Engineer: The target is a CYTH domain-containing protein from bacteria, and the binder is an 89-residue minibinder. Here are the two sequences.
Target sequence: MNIQQPTVDLLKEKAFLGREFLTWLWFRSEEGGHFVSESGPDGISVSLERFMVLDGGEGLSSETVTCRGLQTELTEAKSALRTGKKVARAHIRLTTGEGEWRFTLDGATLDIKSLKPPATGDQSGEEMEDLALEARILERAYLIEQAVVAVDSLFKAFLLCRTDPQAWKQEKKAISRWIWKESA
Starting binder: MRSLEDVLIGQLREALEELAEESGIDVGPLLEALDSPPPATIRISPDSIELELRHPDYTLTYRISFGPGASFISDSPEPRREVEIERRR

Co-folded model of the target and the binder:
């Protein structure tokens, strides 16, 4: 498995694509939030929870909507989408067979911030054997890399849709219907 | 299950076929190159995505320009798609 160049660095220049991506990700998370077939390797499950910031983008009005929670704020976030705003930043819960990551993604850079990877089962031990400490450091580094790989996979899934005219046309229609859908 | 590279190569093939119909240029060698393509370079910039294939005789570039981005609540312009063919010496 040859790892491609980190897509995160390339995304730092994709401000409007990042906001499209985060909005699409919210839509997909409400449609099940799964991004790999169950018949293949462990899938990625995504939820946008607790915190979202929506805005109109760079060069537009500085109107910003911040949503921090559950029912009432989801209604306000949907109303913001109906005015043309997009998700500019969101807290993401990402789950795979290896555990649960929590982090914040910024649409302007797609930088992963405040990353909380799955627990390694050990906290800190000042008196550890060198091999046990080294193994824990490597495991933590691996788990951090998996968050980057997962975000890259999500963005690639978005690009597969975004670059295909037929798929994107259908996806935009589905997103539009979702935006205008009333929660009854 | 298509990769982003496969999707872009397929679009490049369609663009080459359209170019041949419009201009009369023989794109046969270029189309054959797409059947066993060299590894693609995909470059993402603020407003576009670009696929580059470096063939011994040609450099093929396929570019999708997204413009001001999509709107989810109204009509928005379709991305512009361009093919560039550069003969290598």
Where does the binder sit?

Analyst: On a mostly greasy patch of target helices, with Phe16, Leu17, Leu159, Leu160, Trp168, Ile175 and Ile179, edged by charged residues such as Lys14, Lys86, Arg162 and Lys172. The binder brings Leu4 and Gln11 from its first helix, Ile44, Ile64 and Phe66 from its strands, and a loop around Phe72 that reaches the target's Trp168. Both the structures and the changes in binding are a model's predictions; none of this has been observed in an experiment.

Engineer: The first step pairs two swaps, P46G and D47N, in a binder loop. Pro46 makes only light contact with the target's Lys14 and Phe16, while Asp47 packs against Phe16. How does the pair fare?

Analyst: It is predicted to bind better than the start, so both swaps carry forward into the incumbent. Asn47 still packs on Phe16, and Gly46 keeps a light touch on Lys14. Elsewhere, binder Ile44 now reaches Phe155, and the backbones of Ser71 and Ser74 hydrogen-bond to Lys172, though Ala70 loses its contacts with Glu20 and Trp168. One possible reason is that Asn47 removes a negative charge near the target's Glu13, but the step cannot separate the two swaps.

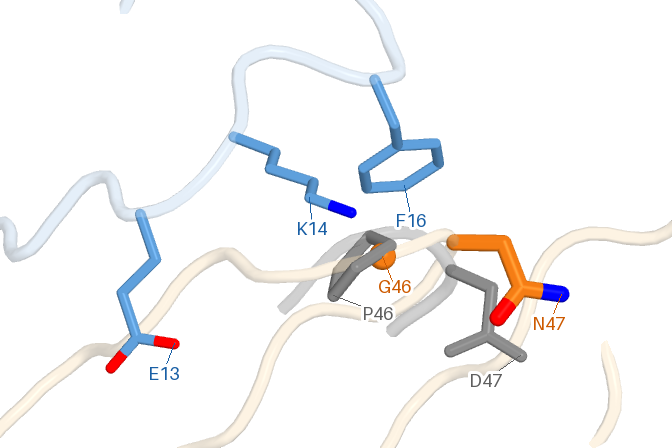
Close-up of P46G and D47N, with the old side chains in gray, the new ones in orange and the target's Glu13, Lys14 and Phe16 in blue. Each close-up shows one of several predicted models, with close polar atoms joined by dashes; only those that persist from model to model count as bonds in the text.

Engineer: Now N47G, at the same loop position. Asn47 packs on the target's Phe16, and glycine has no side chain to do that. Does it matter?

Analyst: Predicted binding is essentially unchanged, and the incumbent keeps Asn47. Gly47 only grazes Phe16. Ala70 regains its contacts with Glu20 and Trp168, while Ile44 loses Phe155 and the two serines lose Lys172. These gains and losses may roughly offset each other, so the asparagine side chain looks dispensable here.

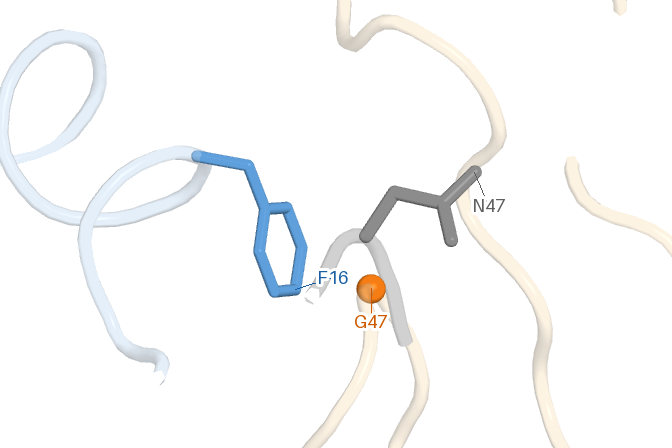
Close-up of N47G beside the target's Phe16.

Engineer: Next is L4R, on the binder's first helix. Leu4 packs on the target's Leu159 and Leu160. What does arginine do there?

Analyst: By the model, this design is much less likely to bind, and Leu4 stays. Arg4 gives up both leucine contacts and puts its positive charge close to the target's Lys156. Like charges repel, and a greasy surface offers a charged group little, which probably explains much of the drop.

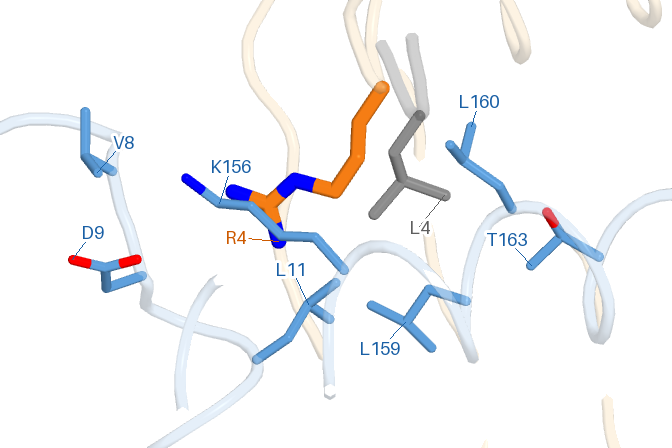
Close-up of L4R, with the target's Lys156, Leu159, Leu160 and Thr163 among the residues drawn.

Engineer: One step takes Q11D, further along that helix. The side chain of Gln11 hydrogen-bonds to the backbone of the target's Thr163. Can aspartate stand in?

Analyst: Computed binding goes down, clearly though not drastically, so Gln11 remains. Asp11 only brushes Thr163 and the hydrogen bond is gone, which is the likeliest reason for the loss. Asn47 also loses its packing on Phe16.

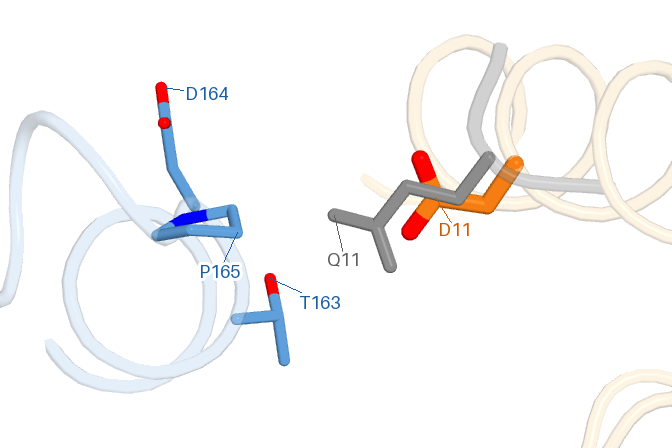
Close-up of Q11D near the target's Thr163, Asp164 and Pro165.

Engineer: Then a pair on two strands, R43H and R81F. Arg43 has no steady contact with the target, and Arg81 packs on Pro165. Better or worse?

Analyst: Far inferior to the incumbent by the score, so both arginines stay. Yet Phe81 still packs on Pro165, and His43 touches nothing steadily, just as Arg43 did. The serine hydrogen bonds to Lys172 disappear, while Ala70 and Phe72 gain backbone hydrogen bonds to Glu20 and Ser176. The contacts do not account for so large a drop, and the blame cannot be assigned to either swap.

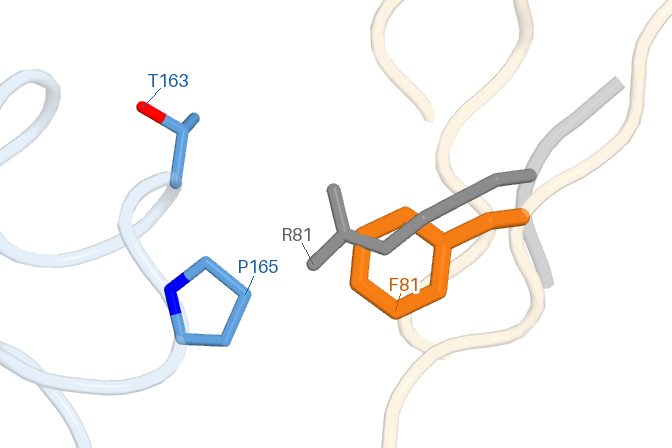
Close-up of R81F beside the target's Thr163 and Pro165.

Engineer: Another pair: A70L and R81Y. The backbone of Ala70, in the binder's long loop, hydrogen-bonds to the target's Lys86, and Arg81 again sits on Pro165. What comes of it?

Analyst: The model expects much weaker binding, and the pair is dropped. It also cannot place the altered binder reliably, so there are no new contacts worth reading. Leucine's extra bulk at position 70 may be part of the problem, but with Arg81 changed too, that stays open.

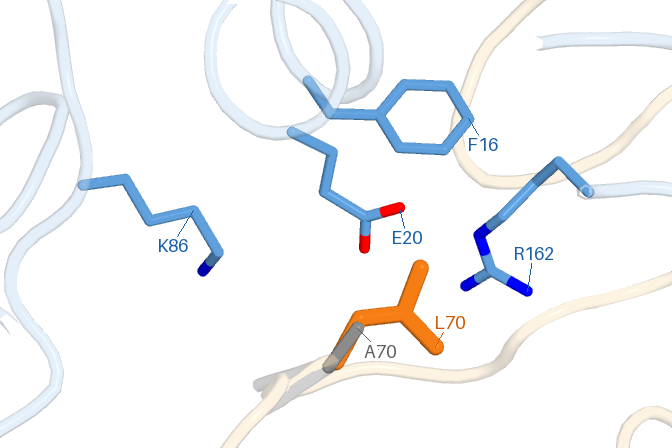
Close-up of A70L, with the target's Phe16, Glu20, Lys86 and Arg162.

Engineer: What about I64E? Ile64 is a strand residue that packs on the target's Thr163.

Analyst: Predicted binding is sharply reduced, and Ile64 stays. Glu64 hardly meets Thr163, and the whole binder shifts on the target. In the new position Arg2 forms a salt bridge with Asp164 and Val7 packs on Thr163 and Asp164, but Gln11 and both serines lose their hydrogen bonds. A likely cause is the trade of a greasy side chain for a charged one at a buried contact.

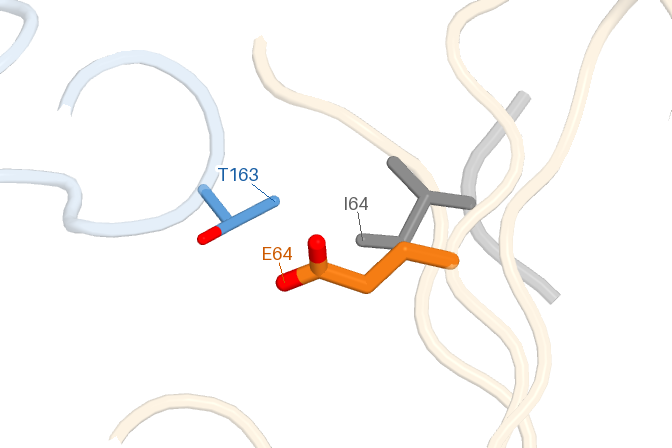
Close-up of I64E beside the target's Thr163.

Engineer: The following step joins L4Y with F72D. Leu4 packs on Leu159 and Leu160, and Phe72 sits among the target's Glu20, Thr23, Lys86, Trp168, Ile175 and Ile179. Does the pair hold up?

Analyst: It is predicted to bind far worse, so neither swap is kept. Tyr4 actually does well on contacts: it holds both leucines and adds packing and a hydrogen bond to Thr163. Asp72, by contrast, only skims Gly84 and Ile179, and the binder shifts, with Ile73 moving onto Glu20, Thr23 and Trp168. Losing a large aromatic from a greasy pocket is the probable reason, though the swaps were not tested apart.

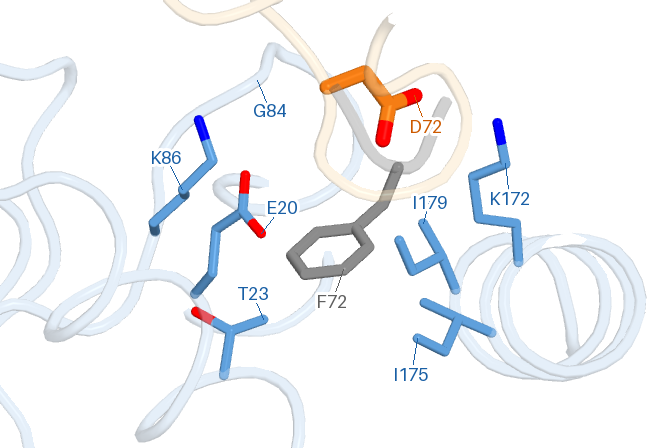
Close-up of F72D, with the target's Glu20, Thr23, Gly84, Lys86, Lys172, Ile175 and Ile179.

Engineer: G67N is next, in the loop just after Phe66. Gly67 has no steady contact with the target. Can a swap there change anything?

Analyst: Yes: by the model this design is much more likely to bind, and Asn67 joins the incumbent. The new side chain itself makes only slight contact with Phe16. Nearby, though, the backbone of Gly46 now hydrogen-bonds with the backbones of Phe16 and Leu17, while Ile73 lets go of Gly84. Asparagine is less flexible than glycine, so it may steady the loop, but that is a guess.

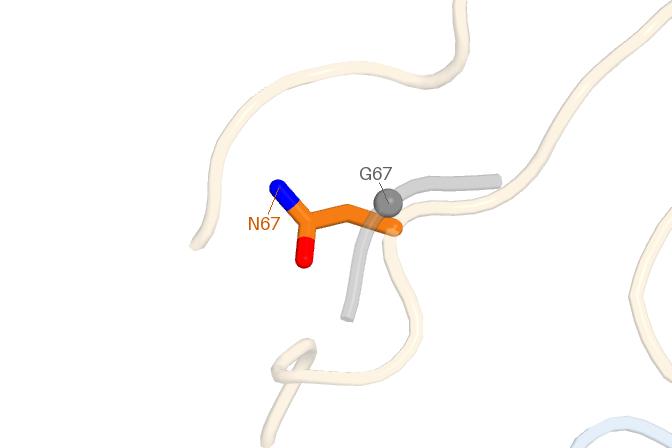
Close-up of G67N, where no target residue is close enough to be drawn.

Engineer: Against that incumbent, the next pair is A70V and S71Q. Ala70 packs on Phe16 and its backbone hydrogen-bonds to Lys86, while the backbone of Ser71 hydrogen-bonds to Lys172. What happens?

Analyst: Computed binding falls a long way, and the pair is rejected. Val70 barely meets Lys86, and the side chain of Gln71 hydrogen-bonds to the backbone of Thr83 instead. The binder shifts, Phe72 trades Glu20 and Thr23 for Arg82, Thr83 and Gly84, and Gly46 loses its bond with Phe16. The larger side chains may have pushed the loop out of place, but which one matters more is unclear.

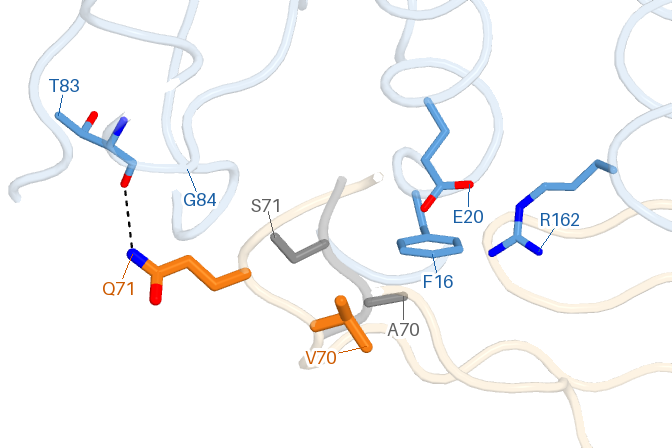
Close-up of A70V and S71Q, with the target's Phe16, Glu20, Thr83, Gly84 and Arg162.

Engineer: A70I tests the same position alone. Ala70 still has its packing on Phe16 and its backbone bond to Lys86. Is isoleucine tolerated?

Analyst: Not well: the design is inferior by the score, by a plain margin, and Ala70 stays. Ile70 keeps both contacts, and Ile73 even regains Gly84, so the contact list does not show what goes wrong. A tight fit with little room for a bulkier side chain is a plausible reason.

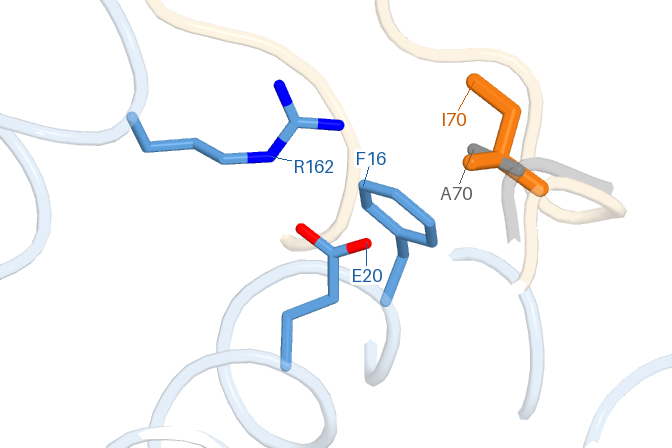
Close-up of A70I beside the target's Phe16, Glu20 and Arg162.

Engineer: The step after that combines L4K and F66V. Leu4 packs on Leu159 and Leu160, and Phe66 on Phe16, Leu17 and Arg162. How does it rank?

Analyst: Far below the incumbent in predicted binding, so both original residues stay. The model gives no trustworthy placement for this version, so its contacts cannot be compared. Lysine puts a charge where the target is greasy, which probably hurts, but the share due to the smaller Val66 is unknown.

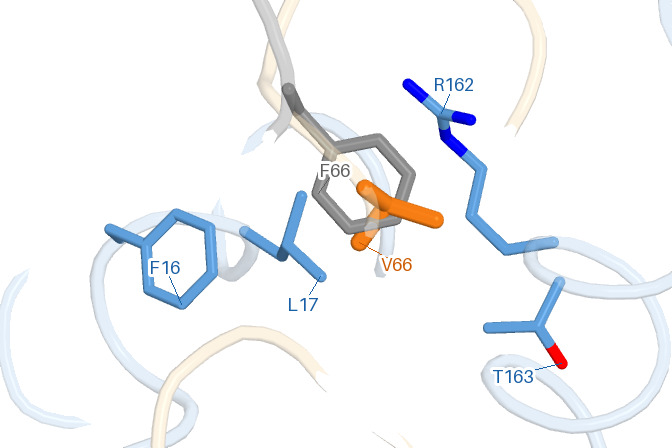
Close-up of F66V, with the target's Phe16, Leu17, Arg162 and Thr163.

Engineer: Consider I44V with S76E. Ile44 packs on the target's Phe155, and Ser76 hydrogen-bonds to Lys172. Does the pair shift the ranking?

Analyst: Hardly: it comes out level with the incumbent, which is left as it was. Val44 still packs on Phe155. Glu76 forms salt bridges with Arg162 and Lys172 and a hydrogen bond to Trp168, yet the model sees no net gain. Charged groups give up contact with water to pair, which may cancel the benefit.

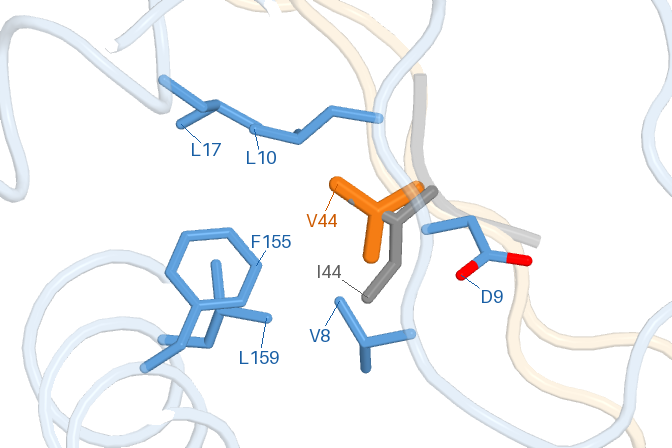
Close-up of I44V, with the target's Leu17, Phe155 and Leu159 among the residues drawn.

Engineer: Now I49V, on a neighboring strand. Ile49 packs on the target's Leu159. Is the slightly smaller side chain enough?

Analyst: By the model, the design is about as likely to bind as before, and Ile49 stays. Val49 packs on Thr163 rather than Leu159. Both side chains are greasy and similar in size, which probably explains the tie.

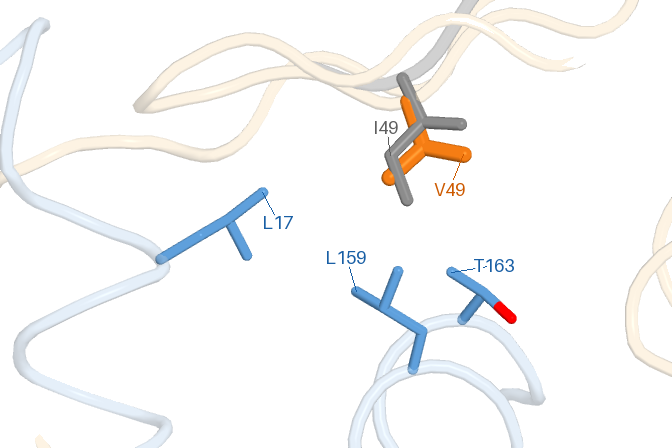
Close-up of I49V, with the target's Leu17, Leu159 and Thr163.

Engineer: And Q11Y? Gln11 still has its side-chain hydrogen bond to the backbone of Thr163.

Analyst: No real change in predicted binding, so Gln11 keeps its place. Tyr11 hydrogen-bonds to the backbones of Thr163 and Asp164, and it also bonds to and packs on the Thr163 side chain. Keeping the original bond is probably why it holds level, though the extra contacts bring no predicted advantage.

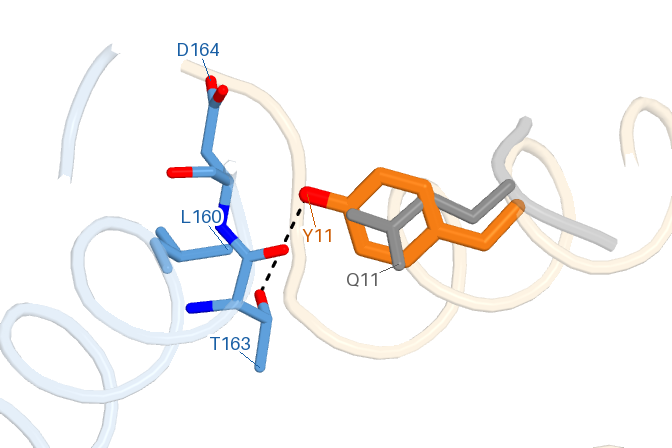
Close-up of Q11Y, with the target's Leu160, Thr163 and Asp164.

Engineer: Which design is the overall best, then?

Analyst: The incumbent carrying P46G, D47N and G67N, which is predicted to bind far better than the start.
Final binder: MRSLEDVLIGQLREALEELAEESGIDVGPLLEALDSPPPATIRISGNSIELELRHPDYTLTYRISFNPGASFISDSPEPRREVEIERRR

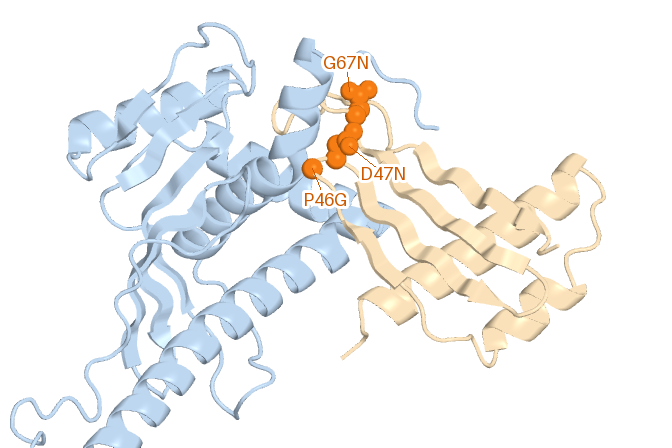
The whole final complex, with the target in pale blue, the binder in pale orange and the side chains that differ from the start as orange spheres.

Engineer: What does this target want from a binder?

Analyst: The predictions favor greasy side chains over its greasy patch. Leucine suits position 4, against Leu159 and Leu160: arginine alone is much worse there, while tyrosine and lysine were tried only alongside other swaps. Position 64 wants isoleucine rather than a charge. Phe72 and Phe66 fill the largest greasy contacts and look worth keeping, though each was changed only as part of a pair. At 44 and 49, isoleucine and valine appear interchangeable, with valine at 44 tested only beside S76E.

Position 11 needs a side chain that can hydrogen-bond to the backbone of Thr163; glutamine and tyrosine do, aspartate does not. Position 70 favors small alanine: isoleucine alone is worse, and the pairs with leucine or valine are much worse. In the loops, Asn67 brings the clearest gain, while position 47 accepts asparagine or glycine. Arg81 is best left alone, since both pairs that replaced it did badly, for reasons the contacts leave open.

What to avoid is a charge facing the greasy helices, bulk at position 70, and the assumption that more contacts mean better predicted binding: Glu76 and Tyr11 both add contacts without moving the ranking.